Student: The target is a receptor ligand binding region domain-containing protein from Bacteroidales, and the binder is an 85-residue minibinder.

Target sequence: MVTLNIARINASSPYVLTPSRRPLFYDFITDYGIDYNIGFTSSDLLPDVEAYEFMITNPSHRKSPRDPKLRQTILTLIYEFFRWKEAVMFYICETGDNRQEHRSRLFESWFRSSGYRTSFALFTAEIPDENGIQNYVAVILRPDHPRFAFIAQLFSDTIELFRDKPEQ

Starting design: SEAKELAEKVLEAVLKYFEKNPDWKKRVEKEFSEEKLLETFEEIAKSFVDRQFVDFIIEQIEGGLVTEEEFQNFLELIRLWAKRL

Folding the sequences together gives this model.
């Protein structure tokens, strides 16, 4: 079960996170006056695996300029999430969405900035939704997760079910 | 093919790691020939959309800090995908 320590997060986060109305969600405002809601919600994409979808929203819909403090704030929250060895995170974005490109660059930067022994495994795929629209899906977990290989196999098998259904 | 090229890069990194880590070389070679490893890495690369698997494996190897838990997880991953061949 995931546990987030907001005091630990705020000790190193450039922007101060405050609890939002939903559990595991937080609010902050950037130096540019742009508000964000960020957090984790339970996912049942992988049966019998405790997993969470990472979510970040900008309620005002204003486009942020490059903001290293925003990037570091997001990474601080994600790193706190992964203090739990069995943490599993999803990120899902429609193909062609500018938010996908932005979020993909953030995850890539996170992997490159890690200075710790434990790196993070990132497995990606495209899957169609109910309307046939392709979505990029990433699953992120620690390489020392006790079910690492099983989760990788389950993710791959789940993706194959969506790709290789010849009679739908 | 892109999957084969990615698999060759992973194998090259693994073999370089084995030169500095003979205990791990021995443990992997008990189960897998070099040819079988290449085939398995290609199958893993086919399972995922982009080079993220390659980057992850190479980063782990080049970091030189793979723990016993991480090694066992890599070996189990290889075993699971080898069964699919």
């Amino acid at each position: 079960m995931v546990t987030l320590n907001i005091a630990r997060i705020n000790a190193s986060s450039p922007y101060v996170l405050t609890p939002s109305r939903r559990p595991l969600f937080y609010d902050f405002i950037t130096d540019y006056g742009i508000d964000y809601n960020i957090g984790f919600t339970s996912s049942d994409l992988l049966p019998d695996v405790e997993a969470y979808e990472f979510m970040i929203t900008n309620p005002s819909h204003r486009k942020s300029p490059r903001d290293p403090k925003l990037r570091q704030t997001i990474l601080t929250l994600i790193y706190e999430f992964f203090r739990w060895k069995e943490a599993v995170m999803f990120y899902i974005c429609e193909t062609g969405d500018n938010r996908q490109e932005h979020r993909s660059r953030l995850f890539e930067s996170w992997f490159r900035s890690s200075g710790y022994r434990t790196s993070f495994a990132l497995f990606t795929a495209e899957i169609p939704d109910e309307n046939g629209i392709q979505n990029y899906v990433a699953v992120i977990l620690r390489p020392d997760h006790p079910r690492f290989a099983f989760i990788a196999q389950l993710f791959s098998d789940t993706i194959e079910l969506f790709r290789d259904k010849p009679e739908q | 093919s892109e999957a084969k090229e990615l698999a060759e890069k992973v194998l090259e990194a693994v073999l370089k790691y084995f030169e500095k880590n003979p205990d791990w070389k021995k443990r992997v070679e008990k189960e897998f020939s070099e040819e079988k490893l290449l085939e398995t890495f290609e199958e893993i690369a086919k399972s995922f959309v982009d080079r993220q698997f390659v980057d992850f494996i190479i980063e782990q190897i080049e970091g030189g800090l793979v723990t016993e838990e991480e090694f066992q997880n890599f070996l189990e991953l290889i075993r699971l995908w080898a069964k699919r061949l």

How does the starting design sit?

Tutor: The structures here are predicted, and every effect on binding is a judgement computed from the modelled interface, with nothing measured. The binder uses its fourth and fifth helices. Helix 4 lies against a target strand, setting Phe48, Phe53 and Phe56 on a largely hydrophobic surface around target Phe123. Helix 5 runs from the target loop at Pro143 along the target helix spanning Phe148 to Asp157.

Student: What does F48E do, in helix 4?

Tutor: It is expected to reduce affinity sharply. Binder Phe48 rests against target Phe123, Phe155 and Ser156, whereas the glutamate variant cannot be placed reliably. A charge probably suits this greasy patch poorly.

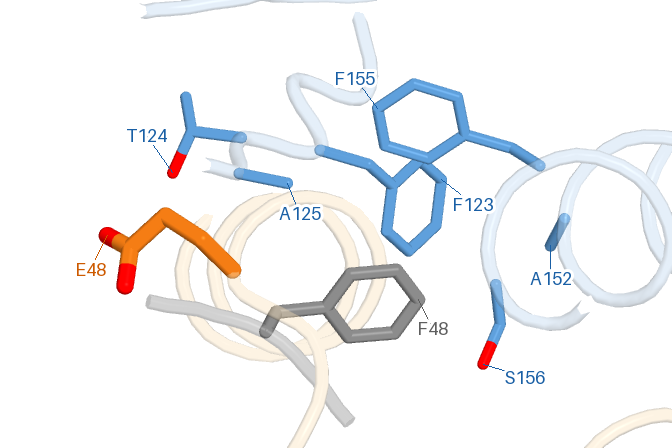
F48E laid onto the earlier pose, with the old side chain gray, the new one orange, and target residues including Phe123, Phe155 and Ser156 blue. Here and below, any dashes link polar atoms that lie close in one sampled model; only those that persist from model to model count as bonds in the text.

Student: And L77Y, in helix 5?

Tutor: This variant badly underperforms the start in silico. Binder Leu77 touches target Ala149, and with tyrosine no trustworthy binding mode emerges. The larger, more polar ring may not fit where the helices meet.

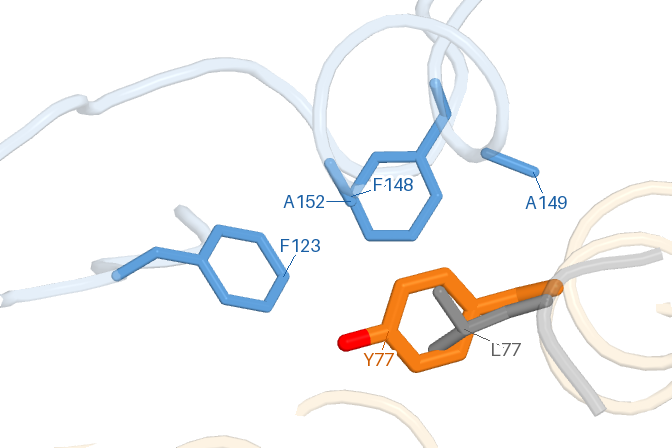
L77Y laid onto the earlier pose, near target Phe148, Ala149 and Ala152.

Student: What about N73E, one turn earlier?

Tutor: A large drop in affinity is predicted. Binder Asn73 hydrogen-bonds to the backbone of target Pro143 and His145 and leans on target Phe148. The variant's placement is uncertain, but glutamate lacks the amide's hydrogen-bond donor, which could explain the loss.

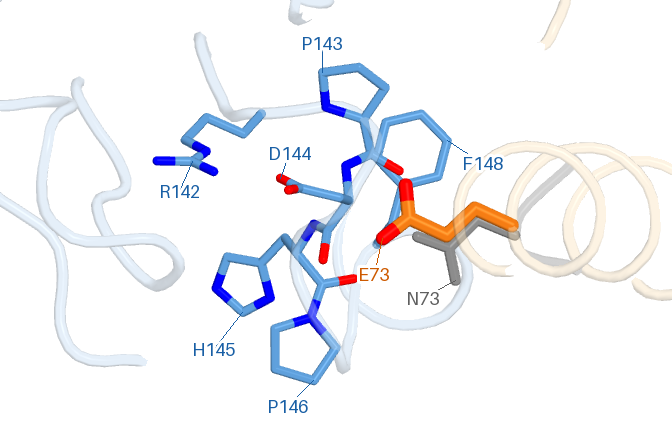
N73E laid onto the earlier pose, near target Pro143, His145 and Phe148.

Student: How does W81F fare, near the end of helix 5?

Tutor: It underperforms the start in silico. Binder Trp81 covers target Ala152, Gln153 and Ser156, and the smaller ring loses Ala152. New hydrogen bonds from binder Ser47 and Arg84 to target Ser156 apparently do not compensate.

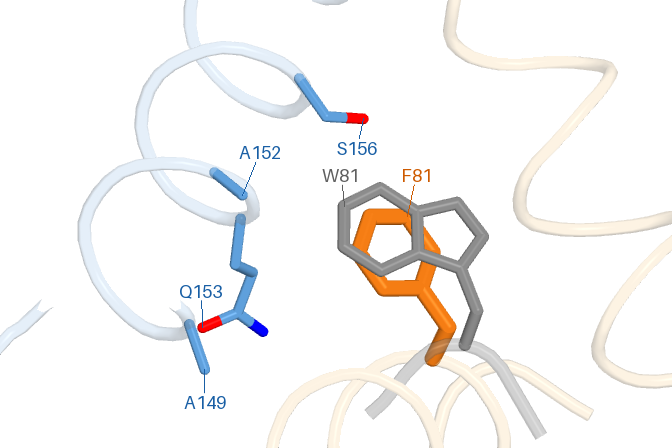
W81F beside target Ala152, Gln153 and Ser156.

Student: What happens with N73W?

Tutor: It is expected to reduce affinity greatly, and the variant has no dependable pose. Tryptophan is probably too bulky to reproduce asparagine's bonds to the target loop. Together with N73E, this suggests the site needs a small amide's shape and bonding pattern.

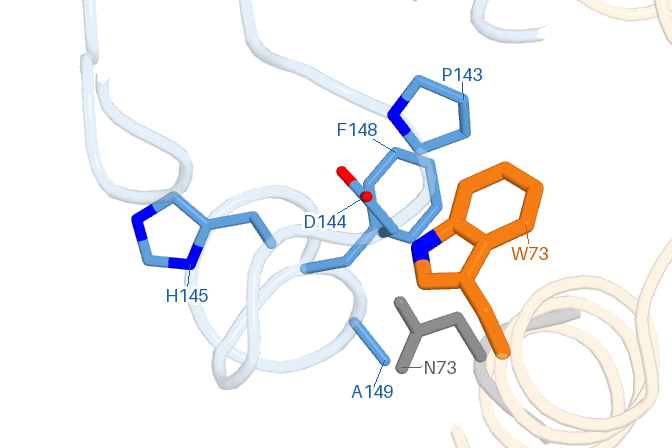
N73W laid onto the earlier pose, near target Pro143, His145 and Phe148.

Student: And D50G, in helix 4?

Tutor: It outperforms the start by a wide margin in silico and becomes the running best. Binder Asp50 hydrogen-bonds to target Thr124, while Gly50 only grazes target Ser156. Its neighbours rearrange: binder Ser47 gains a hydrogen bond to target Ser156 and a contact with Glu160, and binder Phe48 leaves target Phe123 and Ser156 for Ala125. Removing the aspartate may let this end of the helix settle differently, which could be worth more than the lost bond.

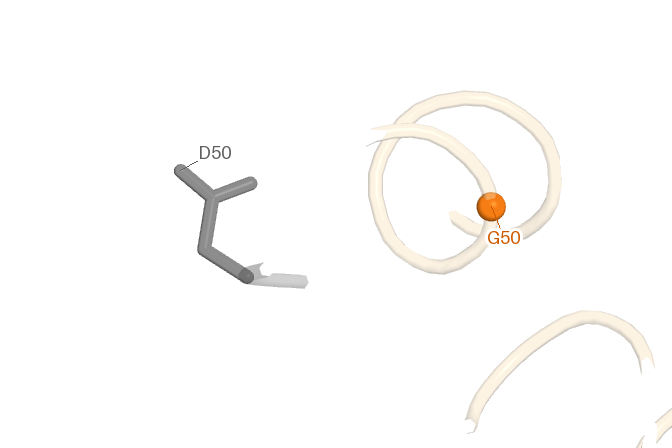
D50G, with the old binder laid onto the new pose.

Student: With Gly50 carried forward, what does F56V do?

Tutor: Predicted affinity falls steeply. Binder Phe56, in helix 4, spans target Phe120, Ala121, Phe123 and Pro143, but valine reaches only Ala121. Binder Gln60 picks up target Pro143, and binder Leu80 makes a backbone hydrogen bond to target Gln153, yet these seem a poor substitute for the ring.

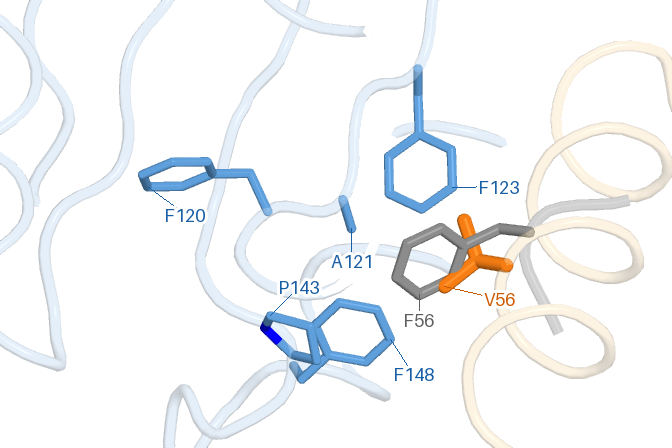
F56V among target Phe120, Ala121, Phe123 and Pro143.

Student: What about E70I, early in helix 5?

Tutor: This mutation is expected to enhance affinity, so it joins the running best. Both side chains lie against target Pro143 and Asp144. Isoleucine plausibly suits the proline ring better and removes a negative charge beside the aspartate. Target Thr118 also gains a contact with binder Leu65 and, through its backbone, a hydrogen bond with binder Gln60.

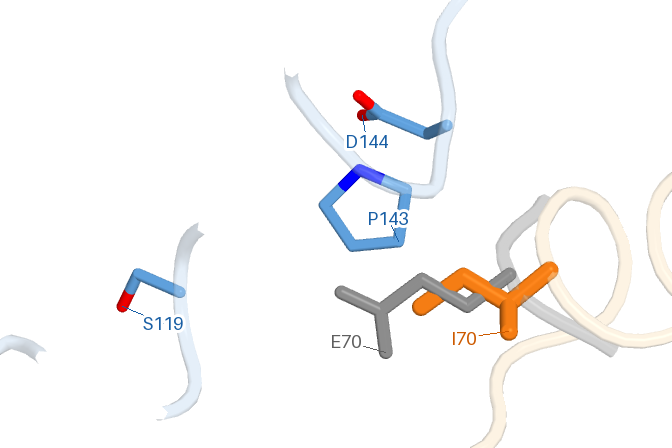
E70I beside target Pro143 and Asp144.

Student: How does E59T compare, in helix 4?

Tutor: It performs about as well as the running best in silico and is not kept. Binder Glu59 forms a salt bridge with target Arg117 and touches Thr118, whereas threonine simply rests against Arg117. That salt bridge seems to add little.

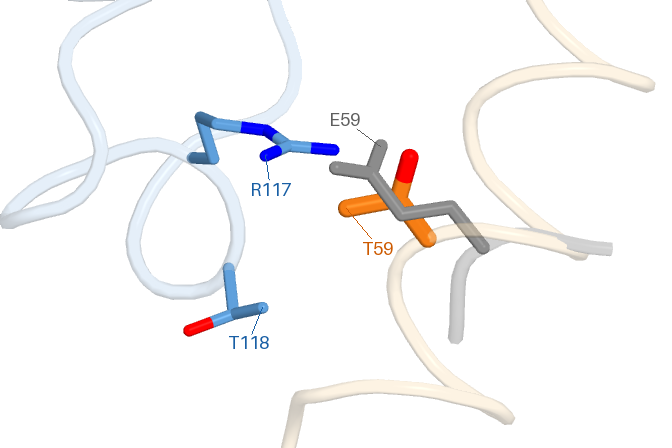
E59T beside target Arg117 and Thr118.

Student: And F56S?

Tutor: It underperforms the running best in silico. Of the ring's target partners, serine retains only Phe123. Binder Phe48 also loses target Arg163, and binder Leu77 loses target Ala149. As with valine, a small side chain probably leaves this hydrophobic site underfilled.

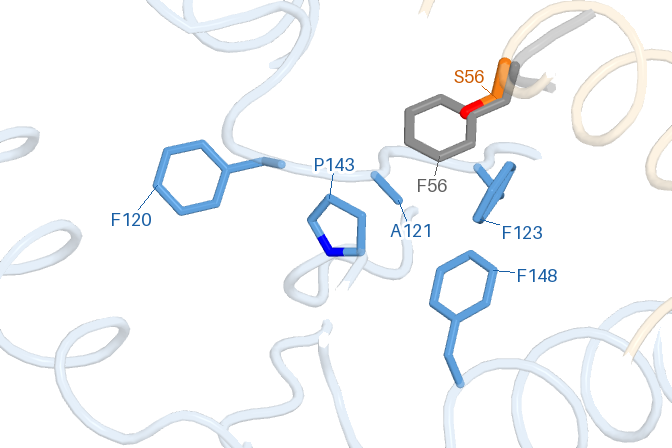
F56S among target Phe120, Ala121, Phe123 and Pro143.

Student: What does F53I do, in the middle of helix 4?

Tutor: It is expected to enhance affinity and is carried forward with Gly50 and Ile70. Isoleucine meets target Phe123 and Ala152 just as phenylalanine does, so those contacts do not explain the gain. Binder Phe74 now reaches target Phe148, hinting that the smaller residue allows closer packing nearby.

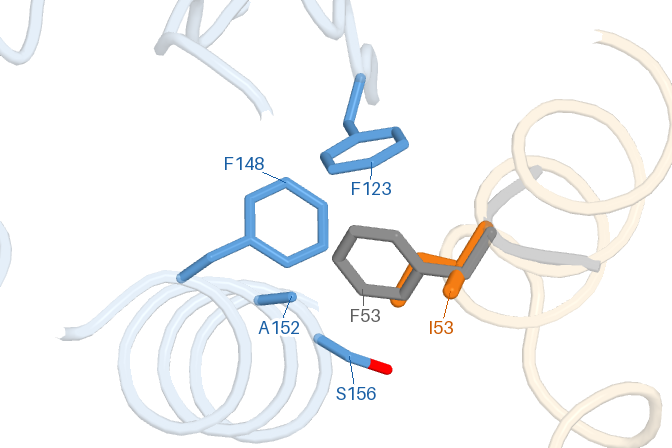
F53I near target Phe123, Phe148 and Ala152.

Student: How does W81F fare on this background?

Tutor: Predicted affinity is essentially unchanged, and tryptophan stays. Binder Trp81 now touches target Gln153 and Ser156, and phenylalanine keeps only Gln153. Here there is no contact with target Ala152 to lose, which may be why the same mutation costs more in the starting design.

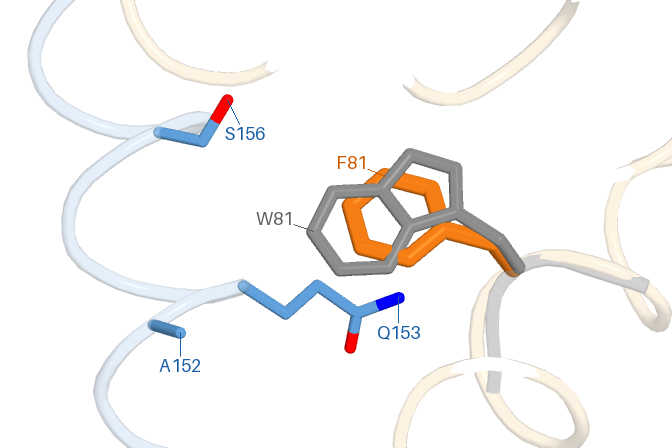
W81F near target Ala152, Gln153 and Ser156.

Student: What about F56Y?

Tutor: It is roughly level with the running best in silico, so Phe56 remains. Tyrosine keeps the contacts with target Phe120, Ala121, Pro143 and Phe148, losing Phe123. Set beside valine and serine, it suggests that a large aromatic ring is what matters.

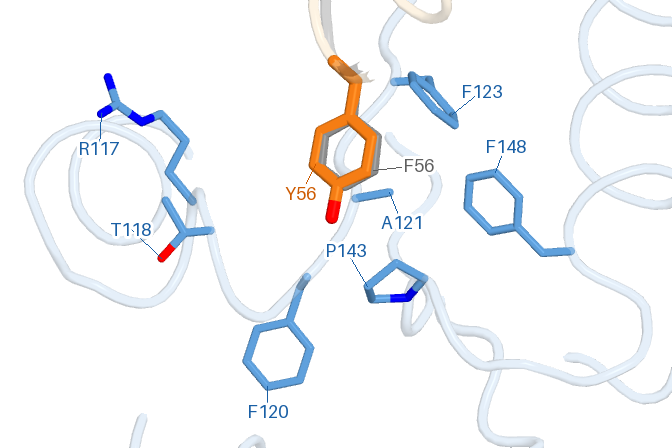
F56Y among target Phe120, Ala121, Pro143 and Phe148.

Student: And W81N?

Tutor: Little change in affinity is expected, and the running best stands. Asparagine trades tryptophan's packing against target Gln153 and Ser156 for a hydrogen bond to Gln153, while binder Leu80 loses touch with that glutamine. On this background, bulk at binder position 81 appears optional.

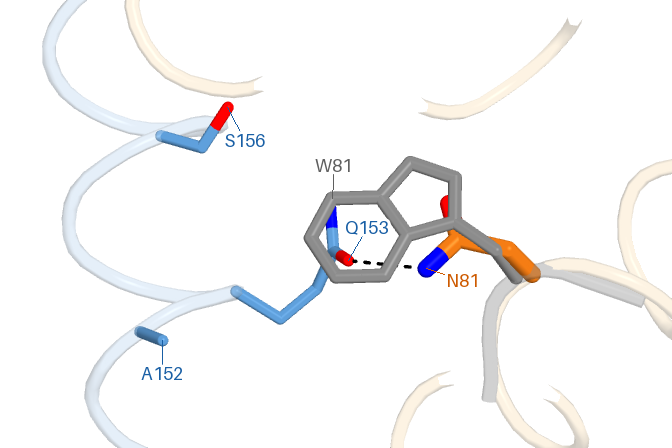
W81N beside target Ala152, Gln153 and Ser156.

Student: What happens with E76T, midway along helix 5?

Tutor: The variant about matches the running best in silico and is set aside. Either side chain touches target Ala149, so the contact apparently needs neither glutamate's length nor its charge.

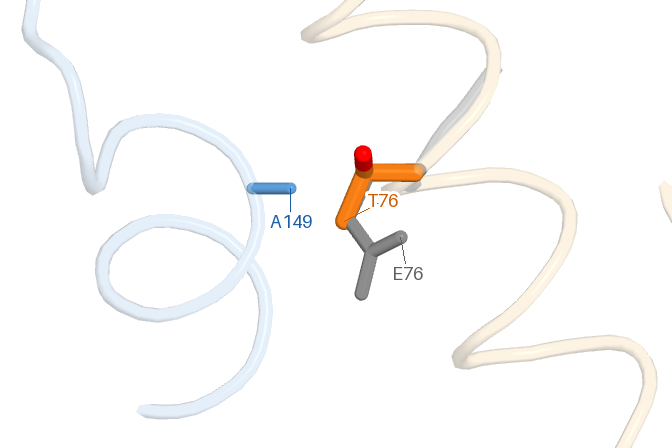
E76T beside target Ala149.

Student: And R84N, at the tip of that helix?

Tutor: Predicted affinity holds about steady, and arginine is retained. Binder Arg84 lies against target Gln153 and forms a salt bridge with Asp157, while asparagine merely brushes Gln153. Water may compete for a charge pair at the rim, leaving it little net value.

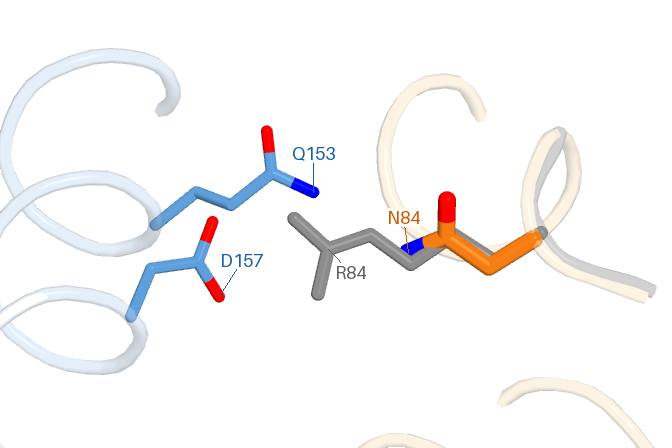
R84N beside target Gln153 and Asp157.

Student: Which design comes out best overall?

Tutor: The D50G/F53I/E70I variant, which far outperforms the start in silico and has a confidently predicted interface.

Its sequence: SEAKELAEKVLEAVLKYFEKNPDWKKRVEKEFSEEKLLETFEEIAKSFVGRQIVDFIIEQIEGGLVTEEIFQNFLELIRLWAKRL

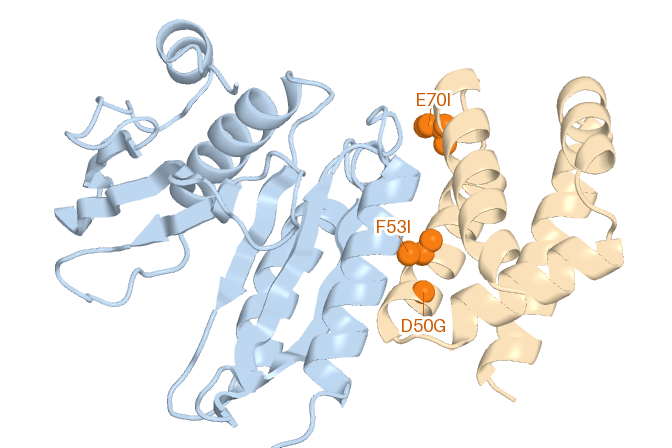
The whole final complex, with the target pale blue, the binder pale orange and the D50G/F53I/E70I changes as orange spheres.

Student: So what does this target want from a binder?

Tutor: The predictions favor hydrophobic cover from helix 4 around target Phe123. That means an aromatic ring at binder position 56 and isoleucine over phenylalanine at 53. They also favor glycine over aspartate at binder position 50. In the best design, binder Val49 occupies the target patch of Phe123, Phe155 and Ser156, while binder Phe48 lies against target Ala125 and Arg163.

On binder helix 5, they favor Ile70 against the target's Pro143 loop, Asn73 to hydrogen-bond with that loop's backbone, and Leu77 against target Phe148 and Ala149. Binder positions 59, 76 and 84 tolerate the small polar replacements tried, and 81 accepts phenylalanine or asparagine in the best design.

The binder changes to avoid, going by the predictions, are a small side chain at 56 and, as seen on the starting design, glutamate at 48, glutamate or tryptophan at 73, and tyrosine at 77.